# Mutating a nanobody against a CoA-binding domain protein

The surface this nanobody covers on the CoA-binding domain-containing protein of Allomyces macrogynus is built from helices and neighbouring loops. The helices present aromatic, aliphatic and charged side chains, while the loops add lysines and a largely nonpolar, proline-containing patch.

Target sequence: MASLTRQMATFFESSRFAVVGASIDKKKFGNRVLCWYIDHRKPVTPVHPKEREIEGIVAIPSLADLTGEPTDVSVSVITPPTVTKGVLEQGVAKGITKFWLQPGAEFPGWQAFADEHKVLVIAQGPCVLRDAKL

Starting nanobody: QVQLQESGGGLVQAGGSLRLSCAASGNIRRIIKMGWYRQAPGKEREFVAGIYMGGSTKYADSVKGRFTISRDNAKNTVYLQMNSLKPEDTAVYYCAVERLSGGSFGDIETYWGQGTQVTVSS

In silico complex, binder last:
């Protein structure tokens, strides 16, 4: 099992990022995560089923709509556990290999999912807002 | 659940310096960001400076190059070094802490200090 430091290094090797569960509401975790990528000048796409623009960036309705090389995208996930597995399934189907389940997004069996699909899943406590050091 | 104690405000002549401090205590786990806002009479509270718990910082354009935010990792204390102060910096300065909610998914809890007055005279 790779250390958190190694997991984060791999996660941030991507040139592009997506935030599933981004929000227009500044009191929501999904908004603060999106803003973190903006503040660190990371190219980032908000993912939200209904919002067309969040924090000045054009949003897409799902990971299925993401363009470009999927192995060069890392995805932060801020969704309720009942939604998160479907998000990862959509991402894996798209060829995405790097996910970070922000605190509260974990679904039972996330580790088995990561092992089965051979993808990076950062989970079980680490938070991009607290733990990322760039 | 998070208690904030500000200090360091006061009266200073234009061109002078002050250093604000804010110590966080109580339920300090899951803090994600600490920072400073200010509010002048008759104006809305505005962002001044913030620091993510990972160490990176952000500043309002009006204070860039003059103010520096820093954090003491051991004490959960954030500082605002204010140099080259102008009368326009006169305001009540509020410490703010953003914390992940432990109970409700997806919510950020924001805690505010009582404020400290900074007055810059010409």
């Amino acid at each position: 099992m790779a250390s958190l430091t190694r997991q984060m290094a791999t996660f941030f090797e991507s040139s592009r990022f997506a935030v599933v569960g981004a929000s227009i509401d500044k009191k929501k975790f999904g908004n603060r995560v999106l803003c973190w990528y903006i503040d660190h000048r990371k190219p980032v796409t908000p993912v939200h089923p209904k919002e067309r623009e969040i924090e000045g960036i054009v949003a897409i309705p799902s990971l299925a709509d993401l363009t470009g090389e999927p192995t060069d995208v890392s995805v932060s996930v801020i969704t309720p556990p009942t939604v998160t597995k479907g998000v990862l399934e959509q991402g894996v189907a798209k060829g995405i290999t790097k996910f970070w389940l922000q605190p509260g997004a974990e679904f039972p069996g996330w580790q088995a999912f990561a092992d089965e699909h051979k993808v990076l899943v950062i989970a079980q406590g680490p938070c991009v807002l607290r733990d990322a050091k760039l | 659940q998070v208690q904030l104690q500000e200090s360091g405000g006061g009266l200073v002549q234009a061109g002078g310096s002050l250093r604000l401090s804010c110590a966080a205590s109580g339920n300090i786990r899951r803090i994600i960001k600490m920072g400073w806002y200010r509010q002048a009479p008759g104006k809305e509270r505005e962002f001044v400076a913030g620091i993510y718990m990972g160490g990176s910082t952000k500043y309002a354009d009006s204070v860039k190059g003059r103010f520096t935010i820093s954090r003491d990792n051991a004490k959960n204390t954030v500082y605002l070094q204010m140099n080259s102060l102008k009368p326009e910096d006169t305001a009540v300065y509020y410490c703010a802490v953003e914390r992940l909610s432990g109970g409700s998914f997806g919510d950020i809890e924001t805690y505010w200090g009582q404020g400290t007055q900074v007055t810059v005279s010409s």

All structures and binding outcomes here are computed predictions, not measurements. Residues are numbered sequentially along each chain, not by an antibody scheme.

At the start, the binder's CDR1 touches target Leu129, and its CDR2 meets target Trp36, Asp39, His40, Leu129 and Arg130. CDR3 reaches from target Lys27, Lys28, Phe29 and Arg32 to the loops around Pro80 and Pro103. Each design is made from and compared with the current lead, initially the starting nanobody.

## Contacts across the three CDRs

Q: What does I32E+D107W do to the binder?

A: Predicted binding is weaker. In CDR1, Glu32 keeps isoleucine's contact with target Leu129 and adds a salt bridge to Arg130. In CDR3, Trp107 lies against target Lys27 and Lys28 but gives up aspartate's salt bridge to Lys28, and binder Ile108 loses contact with that lysine. These losses may outweigh the gain, though the mutations' effects cannot be separated.

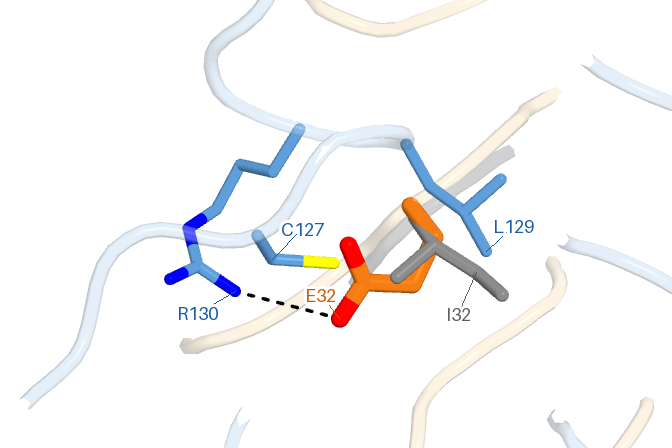
I32E beside target Cys127, Leu129 and Arg130, with the old side chain gray, the new one orange and target residues blue. The close-ups each come from a single predicted structure, whose polar contacts are dashed; the text goes by what most predictions agree on, which may be fewer bonds.

Q: How does K58R+G106F fare?

A: Predicted binding is about the same, so neither mutation is kept. Arg58 in CDR2 forms a salt bridge with target Asp39, as lysine does. Phe106 in CDR3 retains glycine's backbone hydrogen bond to target Phe29 and adds contact with Ile78 and Thr79. However, binder Phe105 leaves target Ile78 and binder Leu100 leaves target Pro103, so gains and losses may cancel.

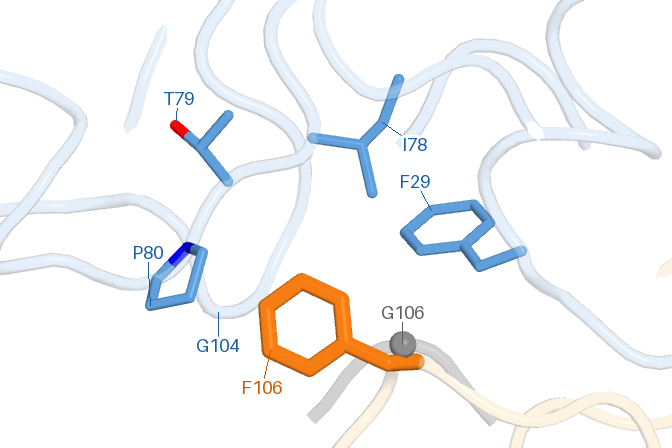
G106F with target Phe29, Ile78, Thr79 and Pro80.

Q: What happens with I32L+G54H?

A: This design has much weaker predicted binding. In the current lead, binder Ile32 rests on target Leu129, and Gly54 in CDR2 only grazes target Leu129, Arg130, Ala132 and Lys133. The mutant cannot be placed reliably on the target, so its contacts offer no explanation.

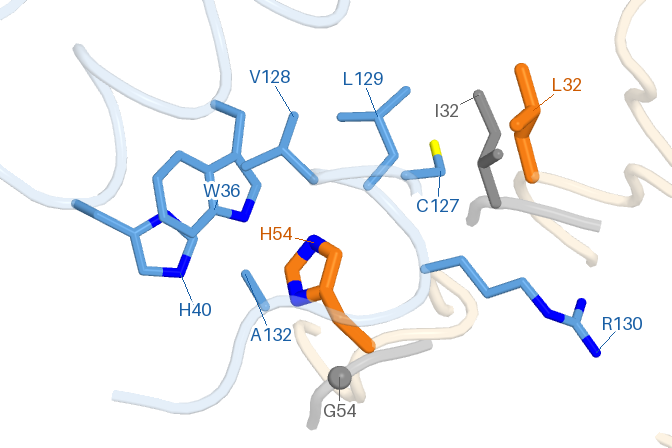
I32L+G54H near target Trp36, Leu129 and Arg130.

Q: What is the effect of D107Q?

A: It weakens predicted binding. Binder Gln107 still touches target Lys28, but a neutral amide cannot form the salt bridge that aspartate makes. This suggests that the negative charge is useful beside the target's lysine-rich loop.

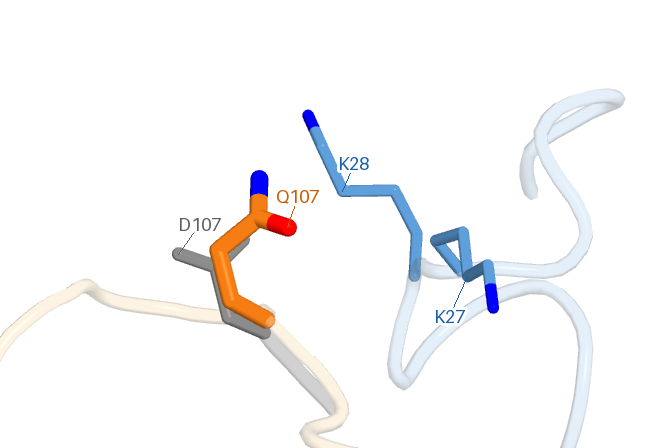
D107Q beside target Lys27 and Lys28.

Q: How does G54H+D107E compare with the current lead?

A: Its predicted binding is much weaker. Binder Glu107 preserves the charge that pairs with target Lys28, while His54 adds a ring where glycine skims the target. No dependable binding arrangement emerges. Suspicion falls on G54H, which this design shares with I32L+G54H, but neither pair isolates it.

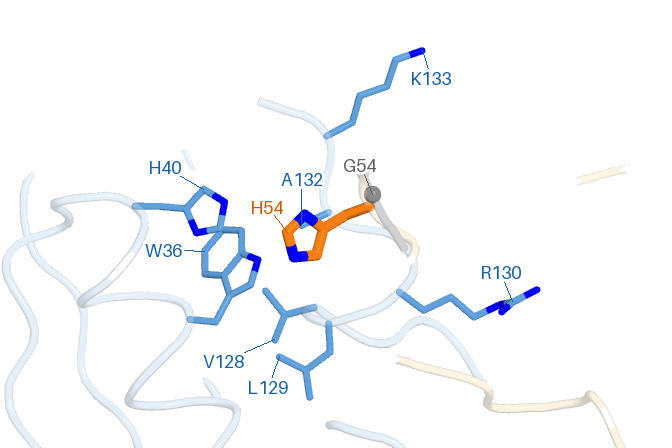
G54H with target Leu129, Arg130, Ala132 and Lys133.

## CDR1 and CDR2 along the target's helices

Q: What comes of G54N?

A: Predicted binding becomes much weaker, and again the nanobody has no reliable placement. This time binder position 54 alone is responsible. Glycine's faint contact near target Leu129 and Arg130 may conceal a need for very little bulk, or for a backbone shape that other residues adopt poorly.

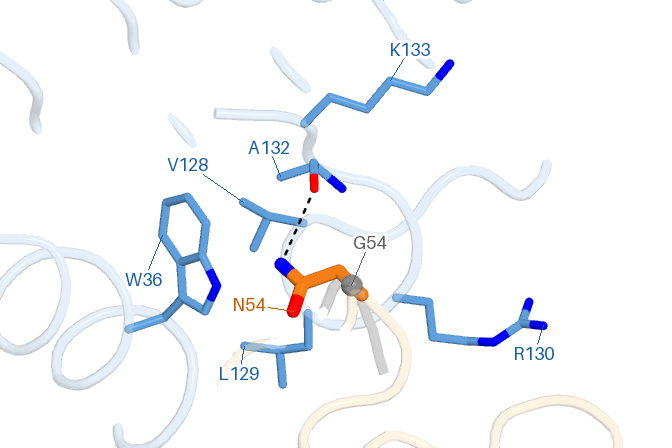
G54N near target Leu129, Arg130 and Ala132.

Q: What does I31D do in CDR1?

A: The result is weaker predicted binding. Binder residue 31 only brushes target Arg130 as either isoleucine or aspartate, so the new charge earns no salt bridge. Further away, binder Leu100 loses target Pro103 and binder Ile108 loses target Lys28, which suggests an indirect effect on how CDR3 sits.

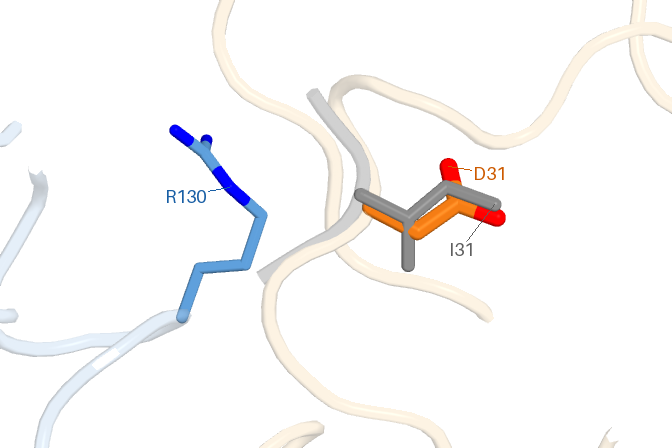
I31D beside target Arg130.

Q: How does CDR2 respond to Y52W?

A: Predicted binding is far weaker. Binder Tyr52 nestles against target Trp36, Asp39, His40 and Leu129 and forms a hydrogen bond to Asp39. Tryptophan retains only the Leu129 contact, and binder Ile108 also loses target Lys28. The larger ring system, lacking tyrosine's hydroxyl, probably matches neither the shape nor the polarity of this site.

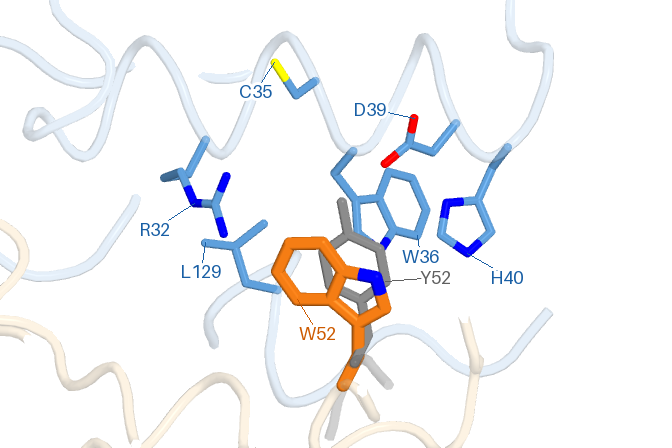
Y52W among target Trp36, Asp39, His40 and Leu129.

Q: What about G54S?

A: Predicted binding is much weaker here too. Where glycine makes only glancing contact, binder Ser54 forms backbone hydrogen bonds with target Leu129 and Arg130 and presses against Arg130 and Ala132. These added contacts do not explain the outcome, but even a small side chain appears costly at this position.

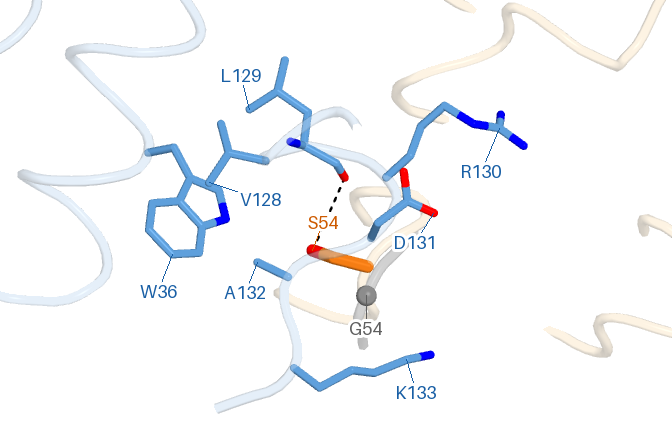
G54S with target Leu129, Arg130 and Ala132.

## The packing surfaces of CDR3 and CDR2

Q: What follows from I108L in CDR3?

A: Weaker predicted binding follows. Like isoleucine, binder Leu108 makes a backbone hydrogen bond to target Lys27 and lies against Lys27, Lys28, Phe29 and Arg32. The visible loss is elsewhere, between binder Leu100 and target Pro103. Moving the side chain's branch point may shift the loop, though the local contacts reveal no cause.

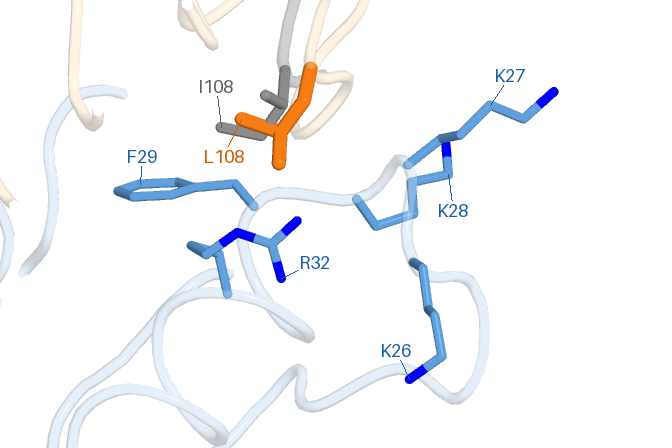
I108L against target Lys27, Lys28, Phe29 and Arg32.

Q: How does Y52R turn out?

A: It leaves predicted binding far weaker. Arginine could in principle pair with target Asp39, yet binder Arg52 holds no consistent contact in tyrosine's former site. Binder Ser56 also loses its hydrogen bond and packing with target His40, and binder Lys58 its packing against target Asp39. The tyrosine ring seems to steady its CDR2 neighbours.

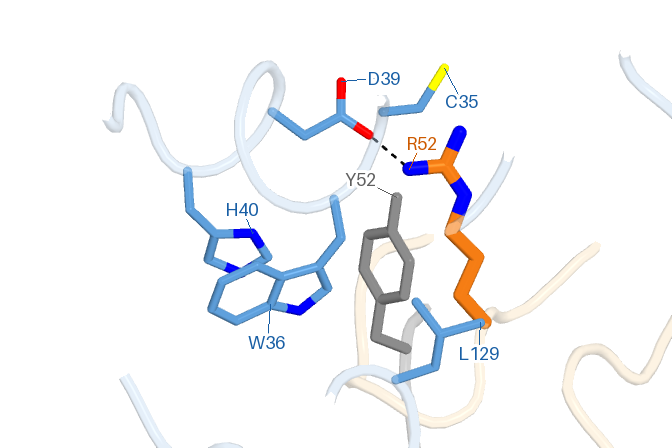
Y52R with target Trp36, Asp39, His40 and Leu129.

Q: What does F105W change?

A: Predicted binding is much weaker. In CDR3, Phe105 fits against target Ile78, Thr79, Pro80 and Gly104, whereas tryptophan reaches only Thr79 and Pro80. Binder Leu100 also loses target Pro103. The bulkier ring probably cannot settle as well between these target loops.

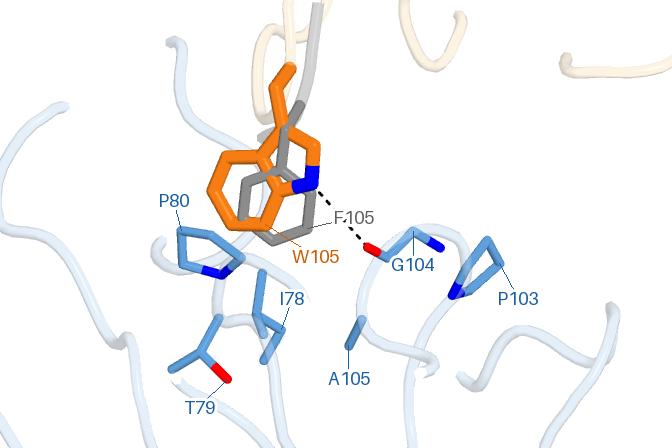
F105W near target Ile78, Thr79, Pro80 and Gly104.

Q: Where does L100A leave the binder?

A: Predicted binding is essentially unchanged, and the current lead stays. Leu100 in CDR3 contacts target Phe29 and Pro103, while alanine scarcely reaches Phe29. Binder Gly106 also loses its backbone hydrogen bond to target Phe29, and binder Ile108 its contact with target Lys28. The leucine appears dispensable here, although the contacts do not show why these losses are tolerated.

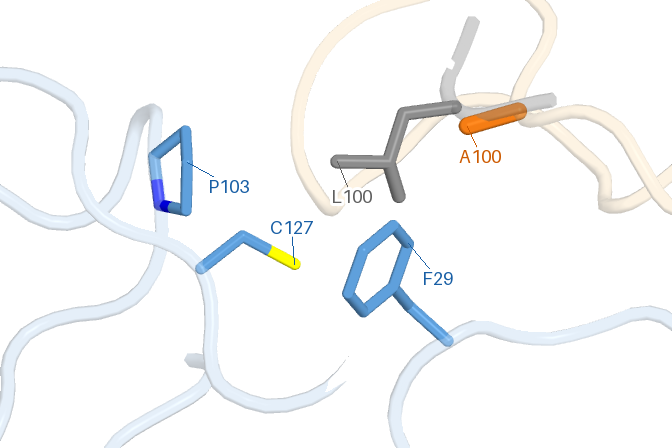
L100A with target Phe29, Pro103 and Cys127.

Q: What is the outcome of S56H+K58R in CDR2?

A: The pair makes predicted binding much weaker. Binder His56 touches target Asp39 and His40 but lacks serine's hydrogen bond to His40, and binder residue 58 loses its salt bridge, now hardly reaching target Asp39. Binder Tyr52 loses contact with target Trp36 and His40, along with its hydrogen bond to Asp39. Since Arg58 keeps the salt bridge in K58R+G106F, crowding by His56 is a plausible but unproven cause.

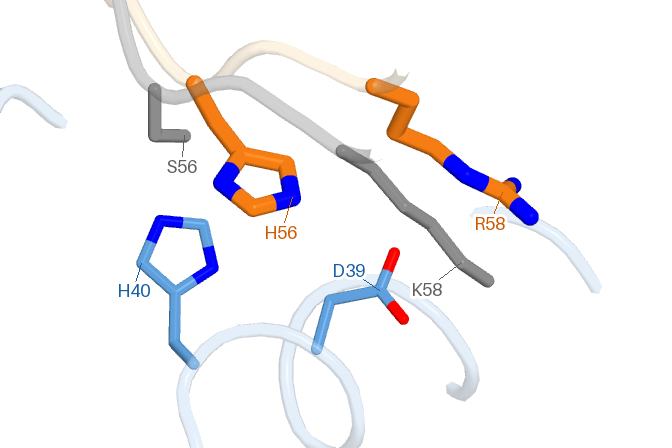
S56H+K58R beside target Asp39 and His40.

## Around target Phe29, Asp39 and Arg130

Q: How does I32L+G106F fare?

A: Predicted binding is stronger, and this design becomes the current lead. Binder Leu32 keeps the contact with target Leu129 and extends to Phe29 and Arg130. Binder Phe106 preserves the backbone hydrogen bond to target Phe29 and takes over Ile78, Thr79 and Pro80 from binder Phe105, which now meets target Pro103. Broader nonpolar coverage probably helps, but this comparison cannot credit either mutation alone.

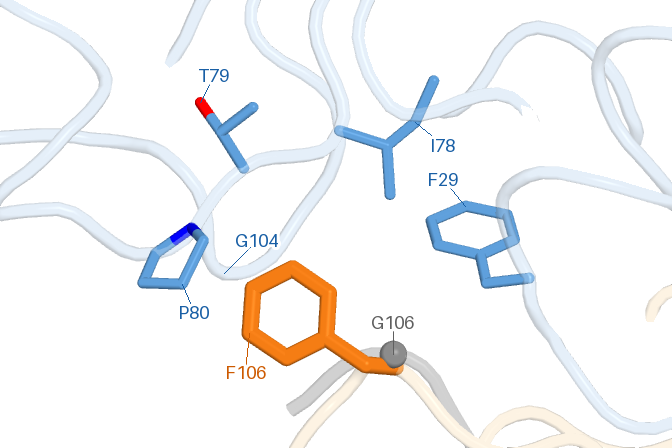
G106F among target Phe29, Ile78, Thr79, Pro80 and Gly104.

Q: What does K58R do on this background?

A: It strengthens predicted binding and joins I32L+G106F in the current lead. Both lysine and arginine lie against target Asp39 and form a salt bridge, so the contacts alone do not explain the gain. Arginine's flat guanidinium group may pair better with the carboxylate. This design also differs from K58R+G106F only by I32L, which indicates that binder Leu32 helps in this combination.

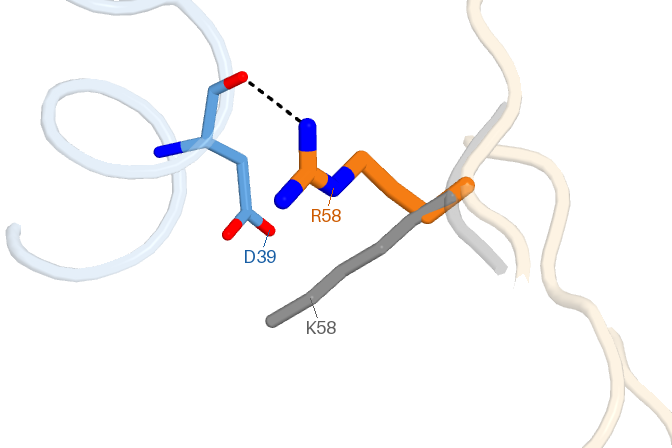
K58R beside target Asp39.

Q: What happens with M53G in CDR2?

A: Predicted binding holds about level, and the mutation is not carried forward. Methionine's contact with target Arg130 gives way to a backbone hydrogen bond between binder Gly53 and target Leu129. Target Arg130 also loses a hydrogen bond with binder Ile31 and contact with binder Leu32, while binder Ile108 leaves target Lys28. The new bond may offset these losses.

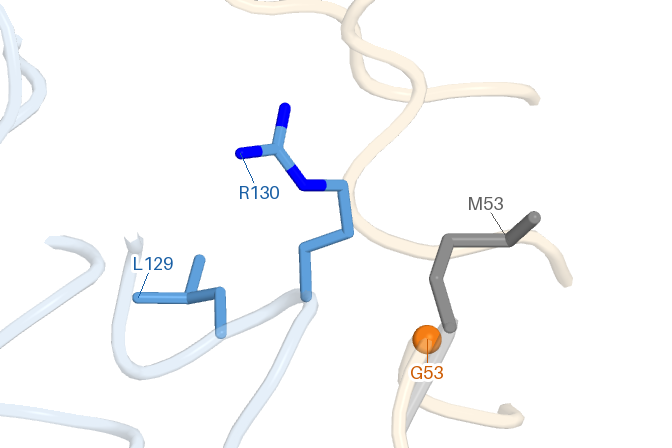
M53G with target Leu129 and Arg130.

Q: How does the current lead respond to G54H?

A: Predicted binding is far weaker. In the current lead, binder Gly54 makes backbone hydrogen bonds with target Leu129 and Arg130; with histidine, the modelled complex is too uncertain to interpret. Together with the asparagine and serine results, this suggests that the close approach depends on glycine's small size or backbone freedom.

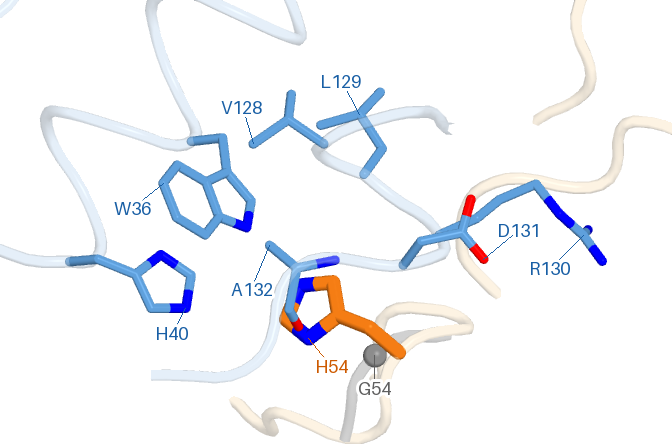
G54H near target Trp36, His40, Leu129 and Arg130.

## The whole interface

The best design overall is I32L+K58R+G106F. Its interface is modelled with confidence, and its predicted binding is much stronger than that of the starting nanobody.

Final sequence: QVQLQESGGGLVQAGGSLRLSCAASGNIRRILKMGWYRQAPGKEREFVAGIYMGGSTRYADSVKGRFTISRDNAKNTVYLQMNSLKPEDTAVYYCAVERLSGGSFFDIETYWGQGTQVTVSS

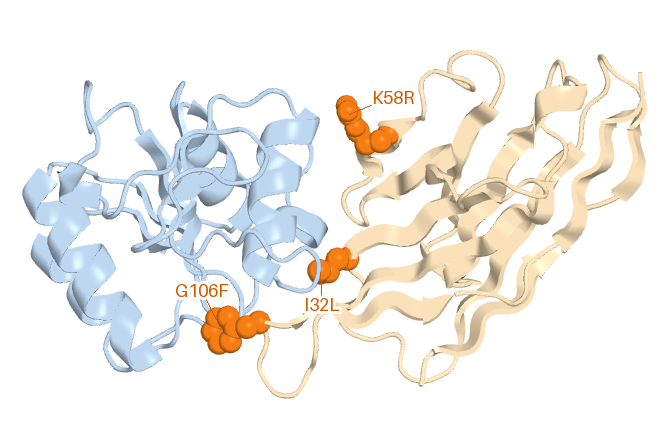
The final complex, with the target pale blue, the binder pale orange and the side chains of I32L+K58R+G106F as orange spheres.

Along the target's helices, the predictions favor a CDR2 with Tyr52 against target Trp36, Asp39 and His40, and Gly54 beside target Leu129 and Arg130. They also favor binder Leu32 bridging target Phe29 and Leu129 and, alongside binder Leu32 and Phe106, Arg58 facing target Asp39. A small hydrogen-bonding residue probably suits binder position 56.

In CDR3, they favor Phe105 and Phe106 sharing the target's proline-containing loops, a negative Asp107 by target Lys28, and Ile108 across target Lys27 to Phe29. Binder Glu98 pairs with target Arg32 but is untested, while binder positions 53 and 100 each tolerate a smaller residue.

The predictions argue against a side chain at binder position 54, tryptophan at 52 or 105, arginine at 52, aspartate at 31, leucine at 108 and loss of the charge at 107. They also favor judging mutations in combination, since a similar contact can accompany different outcomes on different backgrounds.